# A nanobody against nucleoside 2-deoxyribosyltransferase

Target, nucleoside 2-deoxyribosyltransferase: MQKKIYIAGQFEYADDISSKMRELEKRGFLITHDWTKFESYQDDCVKMGKSAELDIDGVKNAEILICVMTDGEYEYRGTFTEIGCALGLGKKIIIINNNNNRESFCMTNCFYHHPAIIHVDSWEECLKLPCIFK

Starting nanobody: DVQLVESGGGVVQPGGSLRLSCVASGYTSGKYAVGWYRQAPGKEREKVAHISTYDSIYYADSAKGRFTISRDESKNTVYLQMNSLRPEDTAAYYCRAIFSRYRQFYWGQGTLVTVSS

Computed backbone of the complex, before any changes:
Amino acid sequence: MQKKIYIAGQFEYADDISSKMRELEKRGFLITHDWTKFESYQDDCVKMGKSAELDIDGVKNAEILICVMTDGEYEYRGTFTEIGCALGLGKKIIIINNNNNRESFCMTNCFYHHPAIIHVDSWEECLKLPCIFK
Amino acid sequence: DVQLVESGGGVVQPGGSLRLSCVASGYTSGKYAVGWYRQAPGKEREKVAHISTYDSIYYADSAKGRFTISRDESKNTVYLQMNSLRPEDTAAYYCRAIFSRYRQFYWGQGTLVTVSS
């Protein structure tokens, strides 16, 4: 059975996240939604709403939510919304934050510290997790 | 519309320094992120430095300790100070601005850096 993954992250790093999606696909995983290929919003609320639908459907269809928190000073408002969805659905959640040294702004969000979340310091460590390898 | 113009490239001897500038003009709404990339002939484009919308800074391993990225908001300019230059730093250097609010990004046209005797 092909494991289904949603990768959350910041649009600023969409190219890096797209590369991670391609790597997982080569390893036999299914990416449930590739948000890195969206068109510009330009403050179009209809486009924003459609994006939110697709993102949430991606989370719902995934077995594992991987959150790439490249810039620890970003708020990750969308990512934490997706984390809340995944927590409510009982999905496995991994946060990758190379700034897990307690000074990152993203760590000030209480959902970051939810006890069900698996924390790793790097993409390489994420790939070594039993839920990724089995 | 946003336009990016790089400048500051040129020919320099090994061990020398250059400061690249990336000036953004046109409509800008708030802070944006800037990455510096380089592409040597026959090689893939690689990111060398990045300053995020929130002023978090990253360097590639090949650039750490030698390159410094900085921002002057009053001039809408991001700089790449390149010290202790080596022949392998020879490449076309591009800046890329990322406007996350609009899910848009822009590339500059590049500035050539040549490190040779």

The site was mostly loops and rich in acidic and aromatic residues. The binder's CDR2 lay against target E12, Y13, D71, E73 and Y74, and its CDR3 against target F11 and the loop around Y41. Binder R96 and K47 formed salt bridges with target D15 and D16, respectively, on a helix.

All structures and binding outcomes here were predicted by computer, not measured. Numbering is sequential along each chain, with no antibody scheme. Replacements always refer to the binder, and each trial was compared with the incumbent, the best design up to then.

## CDR2 and CDR3 across the site

Trial 1, T53S/S100A/F105Q, was predicted to bind more tightly than the start and became the incumbent. In CDR2, S53 kept threonine's hydrogen bonds to target E12, although binder H50 lost its own. In CDR3, A100 settled against target F11, which serine had only grazed, and Q105 brushed target F38. A methyl group plausibly suited the aromatic ring, but no replacement was tested alone.

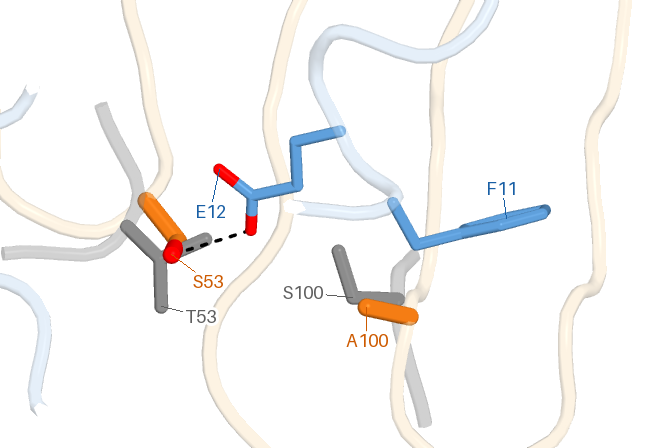
T53S and S100A near target F11 and E12, with old side chains gray, new ones orange and target residues blue. Only one of the repeated predictions is pictured each time, with dashes for its possible hydrogen bonds; the text follows the consensus of the predictions, so the two can differ.

Trial 2, S52K/Y102T, scored far below the incumbent. The complex could not be modelled reliably, leaving the new contacts unknown. S52 had hydrogen-bonded to target D71, and Y102 had lain against target D43 and M48. Lysine may have been too long, or threonine too small.

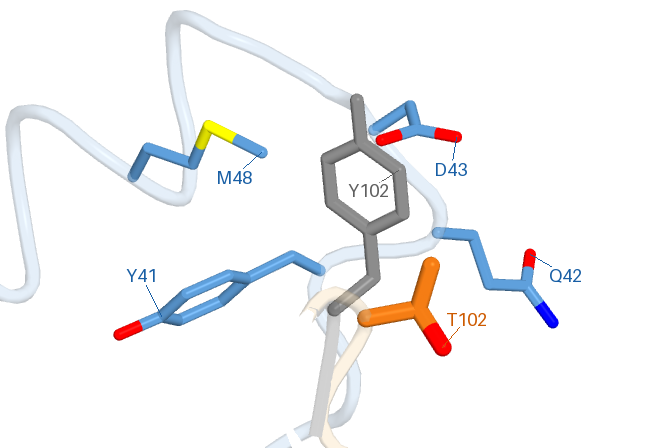
Y102T near target Y41, Q42, D43 and M48.

Trial 3, Y54T/Q104T/Q105F, scored level with the incumbent and was not kept. T54 retained tyrosine's contacts with target E73 and Y74 and added a hydrogen bond to target D71. T104 made only glancing contacts, while F105 rested on target F38.

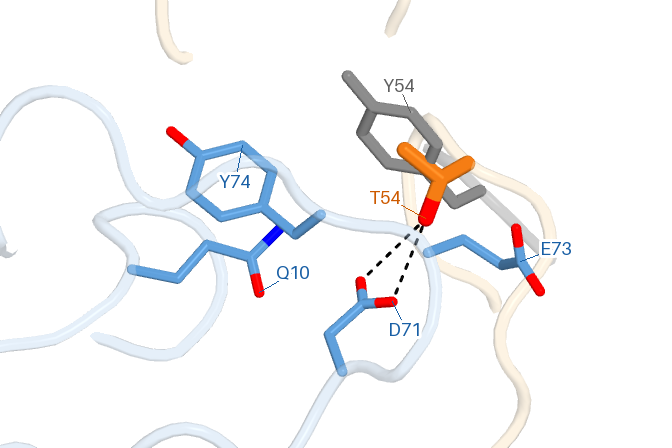
Y54T near target Q10, D71, E73 and Y74.

Trial 4, Y54T/Q104T, was predicted to strengthen binding and was carried forward. T54 again bonded to target D71, a natural partner for a short hydroxyl side chain, and T104 sat against target S40 more firmly than glutamine had. Only position 105 differed from trial 3, so phenylalanine there had apparently cancelled the gain despite its aromatic contact.

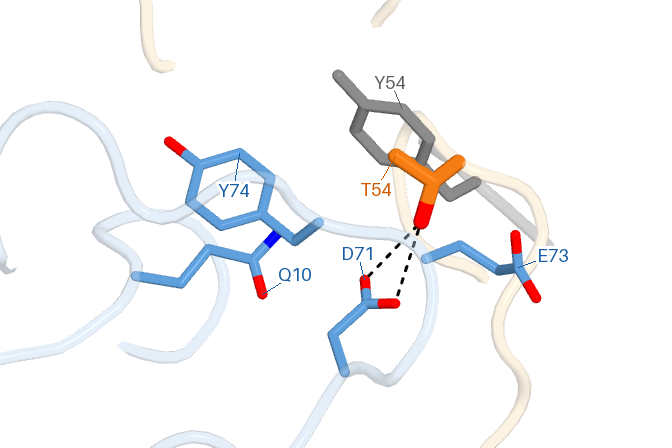
Y54T beside target Q10, D71, E73 and Y74.

## The CDR3 tip and the CDR2 turn

Trial 5, Y102L/T104F/Q105F, was predicted to bind far more weakly, with no dependable arrangement of the chains. The replaced residues had contacted target Y41, D43, S40 and F38. Two new rings side by side may have crowded that loop.

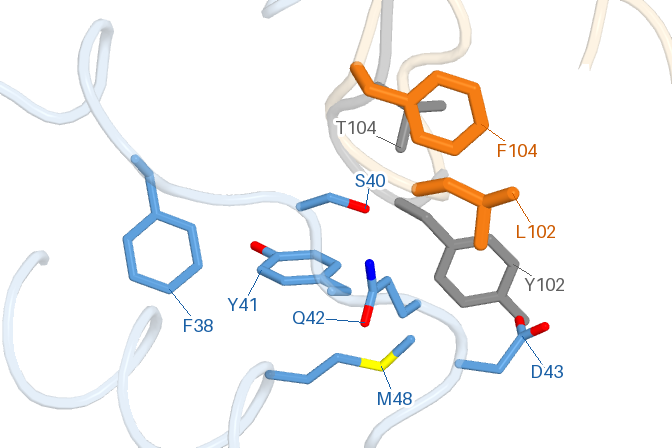
Y102L and T104F near target F38, S40 to D43, and M48.

Trial 6, S53A/Y102F, also scored far below the incumbent, and its placement was uncertain. Each replacement removed a hydroxyl from a residue that had hydrogen-bonded to an acid: S53 to target E12, and Y102 to target D43. Either loss could have mattered.

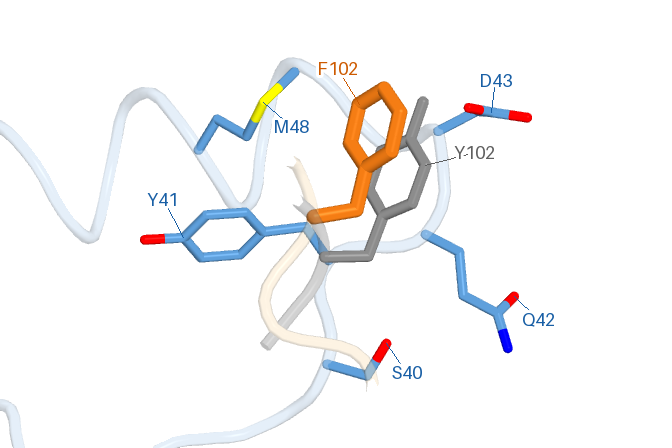
Y102F near target S40 to D43 and M48.

Trial 7, S56R/I98V, was predicted to weaken binding greatly and gave no trustworthy complex. Arginine may have been too bulky to take over serine's bond to target D71, despite its complementary charge. Valine shortened a CDR3 side chain that had reached target F11, E12 and F38.

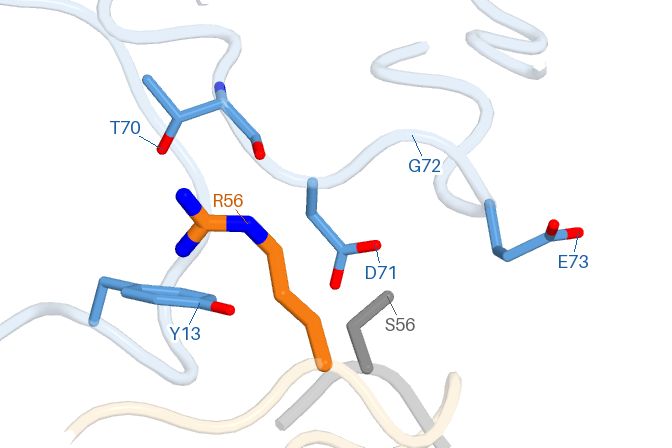
S56R near target Y13 and T70 to E73.

Trial 8, S56A/A100S/Q105F, scored far below the incumbent. A56 lost the hydrogen bond to target D71, S100 only skimmed target F11, and F105 slipped off target F38. Binder K47 also lost its salt bridge to target D16. Several small losses probably added up.

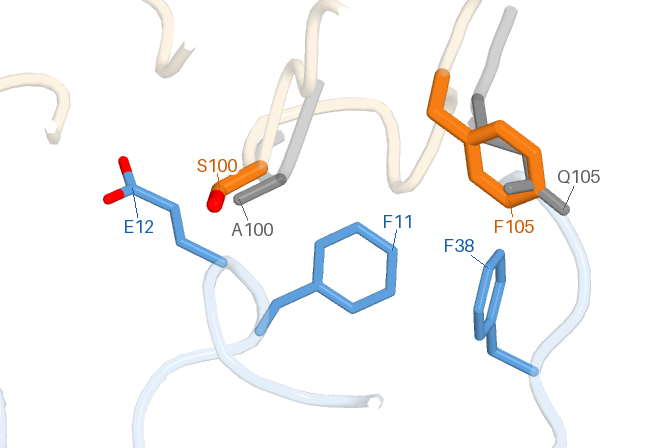
A100S and Q105F near target F11, E12 and F38.

Trial 9, D55G/Y102L, was predicted to bind more tightly and became the incumbent. L102 gave up tyrosine's hydrogen bond to target D43 but kept the backbone pairing with target Y41 and bonded through its backbone to target S40. Binder R101 gained a salt bridge to target D43. Position 55 in CDR2 made no steady contact before or after, though glycine may have eased the turn or removed charge repulsion. Leucine was evidently acceptable here, casting suspicion on trial 5's phenylalanines.

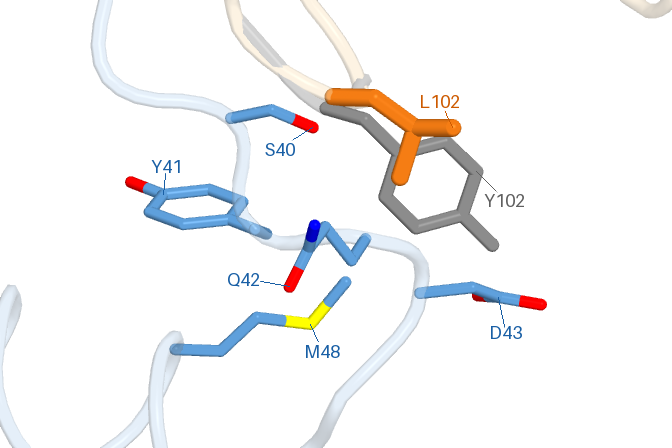
Y102L near target S40 to D43 and M48.

## CDR1, CDR2 and target E12 and Y13

Trial 10, T28I/Y58D, scored above the incumbent and replaced it. In CDR2, D58 hydrogen-bonded to target Y13, where tyrosine had made no lasting contact, while binder S56 lost its bond to target D71. A carboxylate is a good acceptor for a tyrosine hydroxyl and may explain the gain. I28 in CDR1 stayed out of contact, but an indirect contribution could not be excluded.

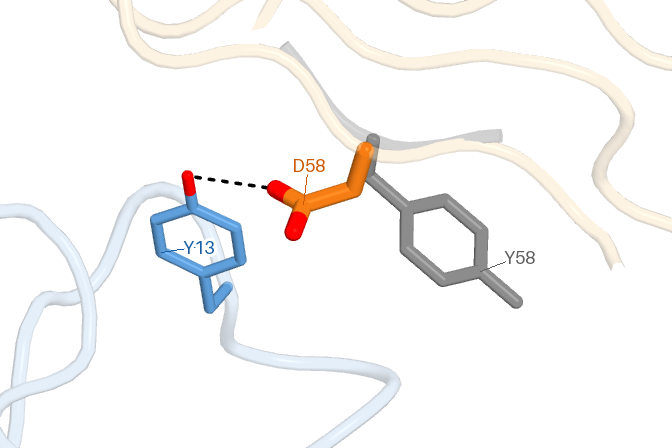
Y58D near target Y13.

Trial 11, A33M/S53K, was predicted to bind much more weakly. M33 in CDR1 extended alanine's contact with target E12 to Y13, but K53 lost the hydrogen bonds to E12 without forming a salt bridge. Binder S52 and T54 both lost their bonds to target D71, suggesting that the longer side chains had displaced CDR2.

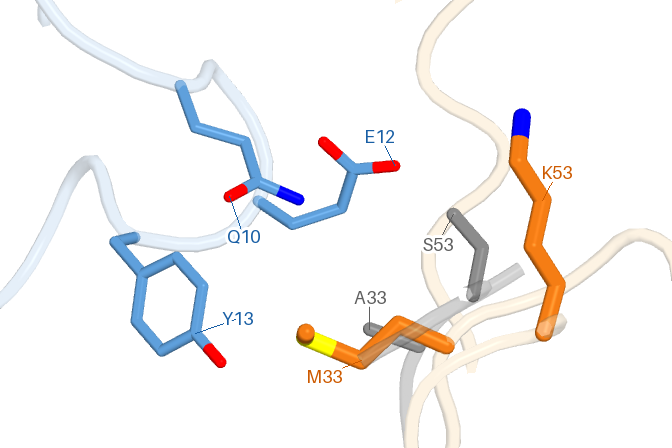
A33M and S53K near target Q10, E12 and Y13.

## CDR3 against target F11 and the Y41 loop

Trial 12, S56L/L102W/Q105H, scored far below the incumbent. L56 stayed against target D71, and W102 kept its backbone bonds while reaching target M48. However, H105 and binder I98 lost target F38, binder T104 left target S40, and the R101 salt bridge to target D43 broke. Added bulk may have unsettled CDR3.

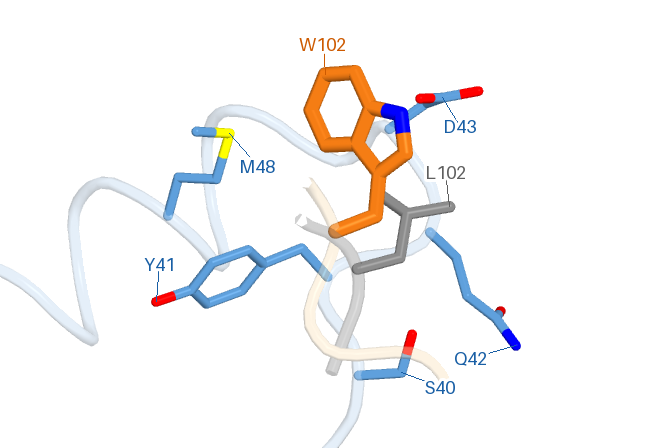
L102W near target S40 to D43 and M48.

Trial 13, S56T/R101Y/R103Y, was predicted to weaken binding sharply, leaving no credible docking. S56 had touched target D71, and R101 had paired with target D43. R103 had lain against target F11 and Y41, hydrogen-bonding to Y41 and the W35 backbone. Tyrosines were probably poor substitutes for these long, charged donors.

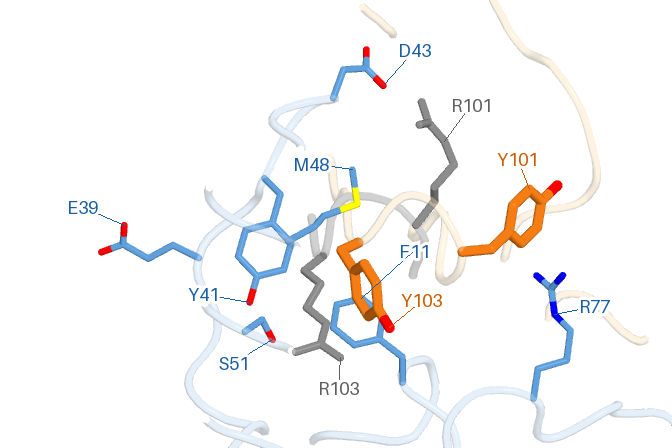
R103Y and R101Y near target F11, E39, Y41, D43, M48, S51 and R77.

Trial 14, R103W/T104Y, likewise scored far below the incumbent, with an unresolved binding geometry. Tryptophan may not have reproduced arginine's hydrogen bonds, and tyrosine may have outgrown threonine's place beside target S40.

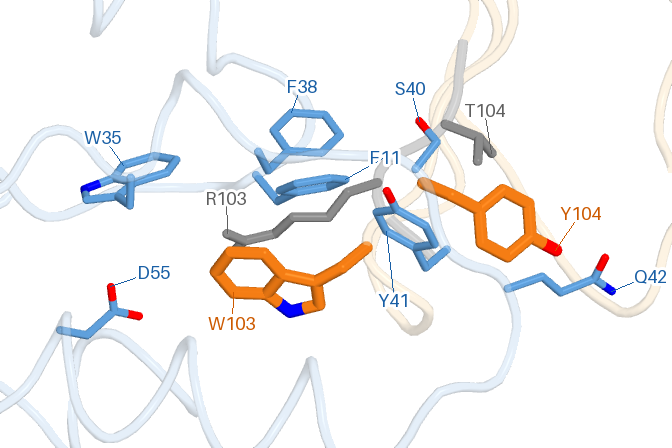
R103W and T104Y near target F11, W35, F38, S40, Y41, Q42 and D55.

## Target Y13 and the aromatic patch

Trial 15, H50M/A100H, was predicted to bind far more weakly. M50 in CDR2 still touched target Y13, and H100 kept target F11 while adding a hydrogen bond to target Y74. Yet binder D58 lost its bond to target Y13 and sat near the like-charged target D16, and binder I98 left target F38. Accommodating the new side chains may have shifted the binder.

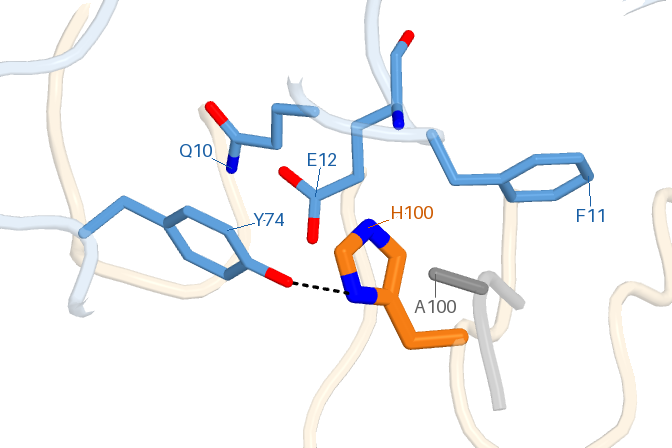
A100H near target Q10, F11, E12 and Y74.

Trial 16, D58M/R103L, scored far below the incumbent. M58 lay against target Y13 and D16, and L103 against target F11, F38 and Y41, but the hydrogen bonds at both positions disappeared, as did binder R101's salt bridge. Hydrophobic contact apparently could not replace these polar interactions.

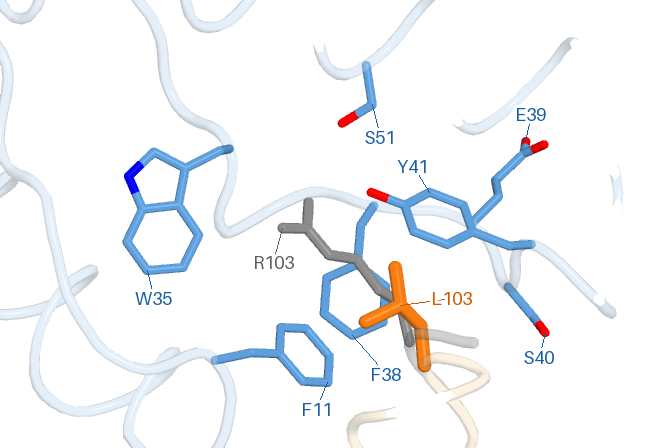
R103L near target F11, W35, F38 to Y41, and S51.

Trial 17, H50V/D58L, was predicted to weaken binding, though less severely. V50 stayed against target Y13, while L58 traded aspartate's hydrogen bond for nonpolar contact with target Y13 and D16. Binder I98, T104 and Q105 lost contacts with target F38 or S40, suggesting that the disturbance spread to CDR3.

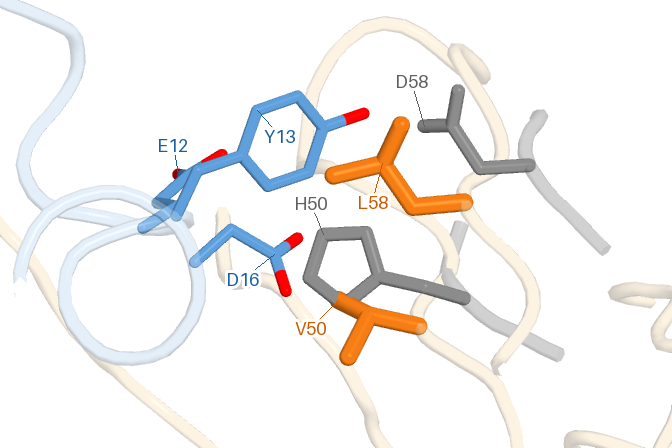
H50V and D58L near target E12, Y13 and D16.

## The whole interface

The best design came from trial 10 and carried T28I/T53S/Y54T/D55G/Y58D/S100A/Y102L/Q104T/F105Q. It was predicted to bind far more tightly than the start, with a confidently modelled interface.

Final nanobody: DVQLVESGGGVVQPGGSLRLSCVASGYISGKYAVGWYRQAPGKEREKVAHISSTGSIDYADSAKGRFTISRDESKNTVYLQMNSLRPEDTAAYYCRAIFARLRTQYWGQGTLVTVSS

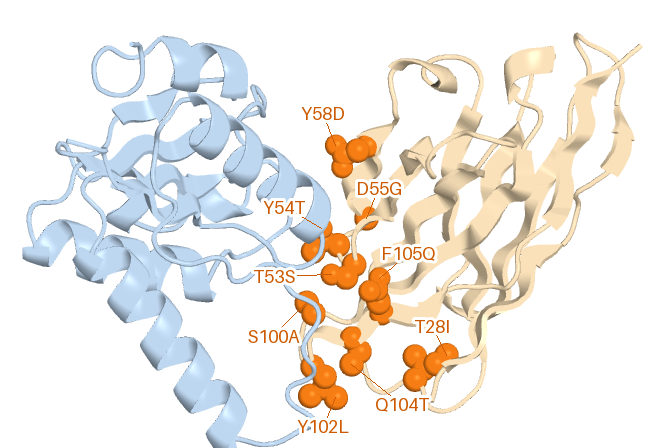
The final complex, with the target pale blue, the binder pale orange and side chains that differ from the start as orange spheres.

Because replacements came in groups, most preferences remain inferences. In CDR2, the predictions favor small hydroxyl side chains at 52, 53 and 54 for target D71 and E12, serine at 56, and aspartate at 58 for target Y13. In CDR3, they favor aliphatic I98 and A100 against target F11, leucine at 102 with its backbone paired to target Y41, and modest polar residues at 104 and 105. They also favor retaining R103 for target W35 and Y41, and R96, R101 and K47 for target D15, D43 and D16, respectively.

The predictions argue against long cationic side chains at 52, 53 or 56, however inviting the nearby acids look, against new aromatic rings from 100 to 105, and against exchanging the hydrogen bonds at 58 and 103 for hydrophobic contact.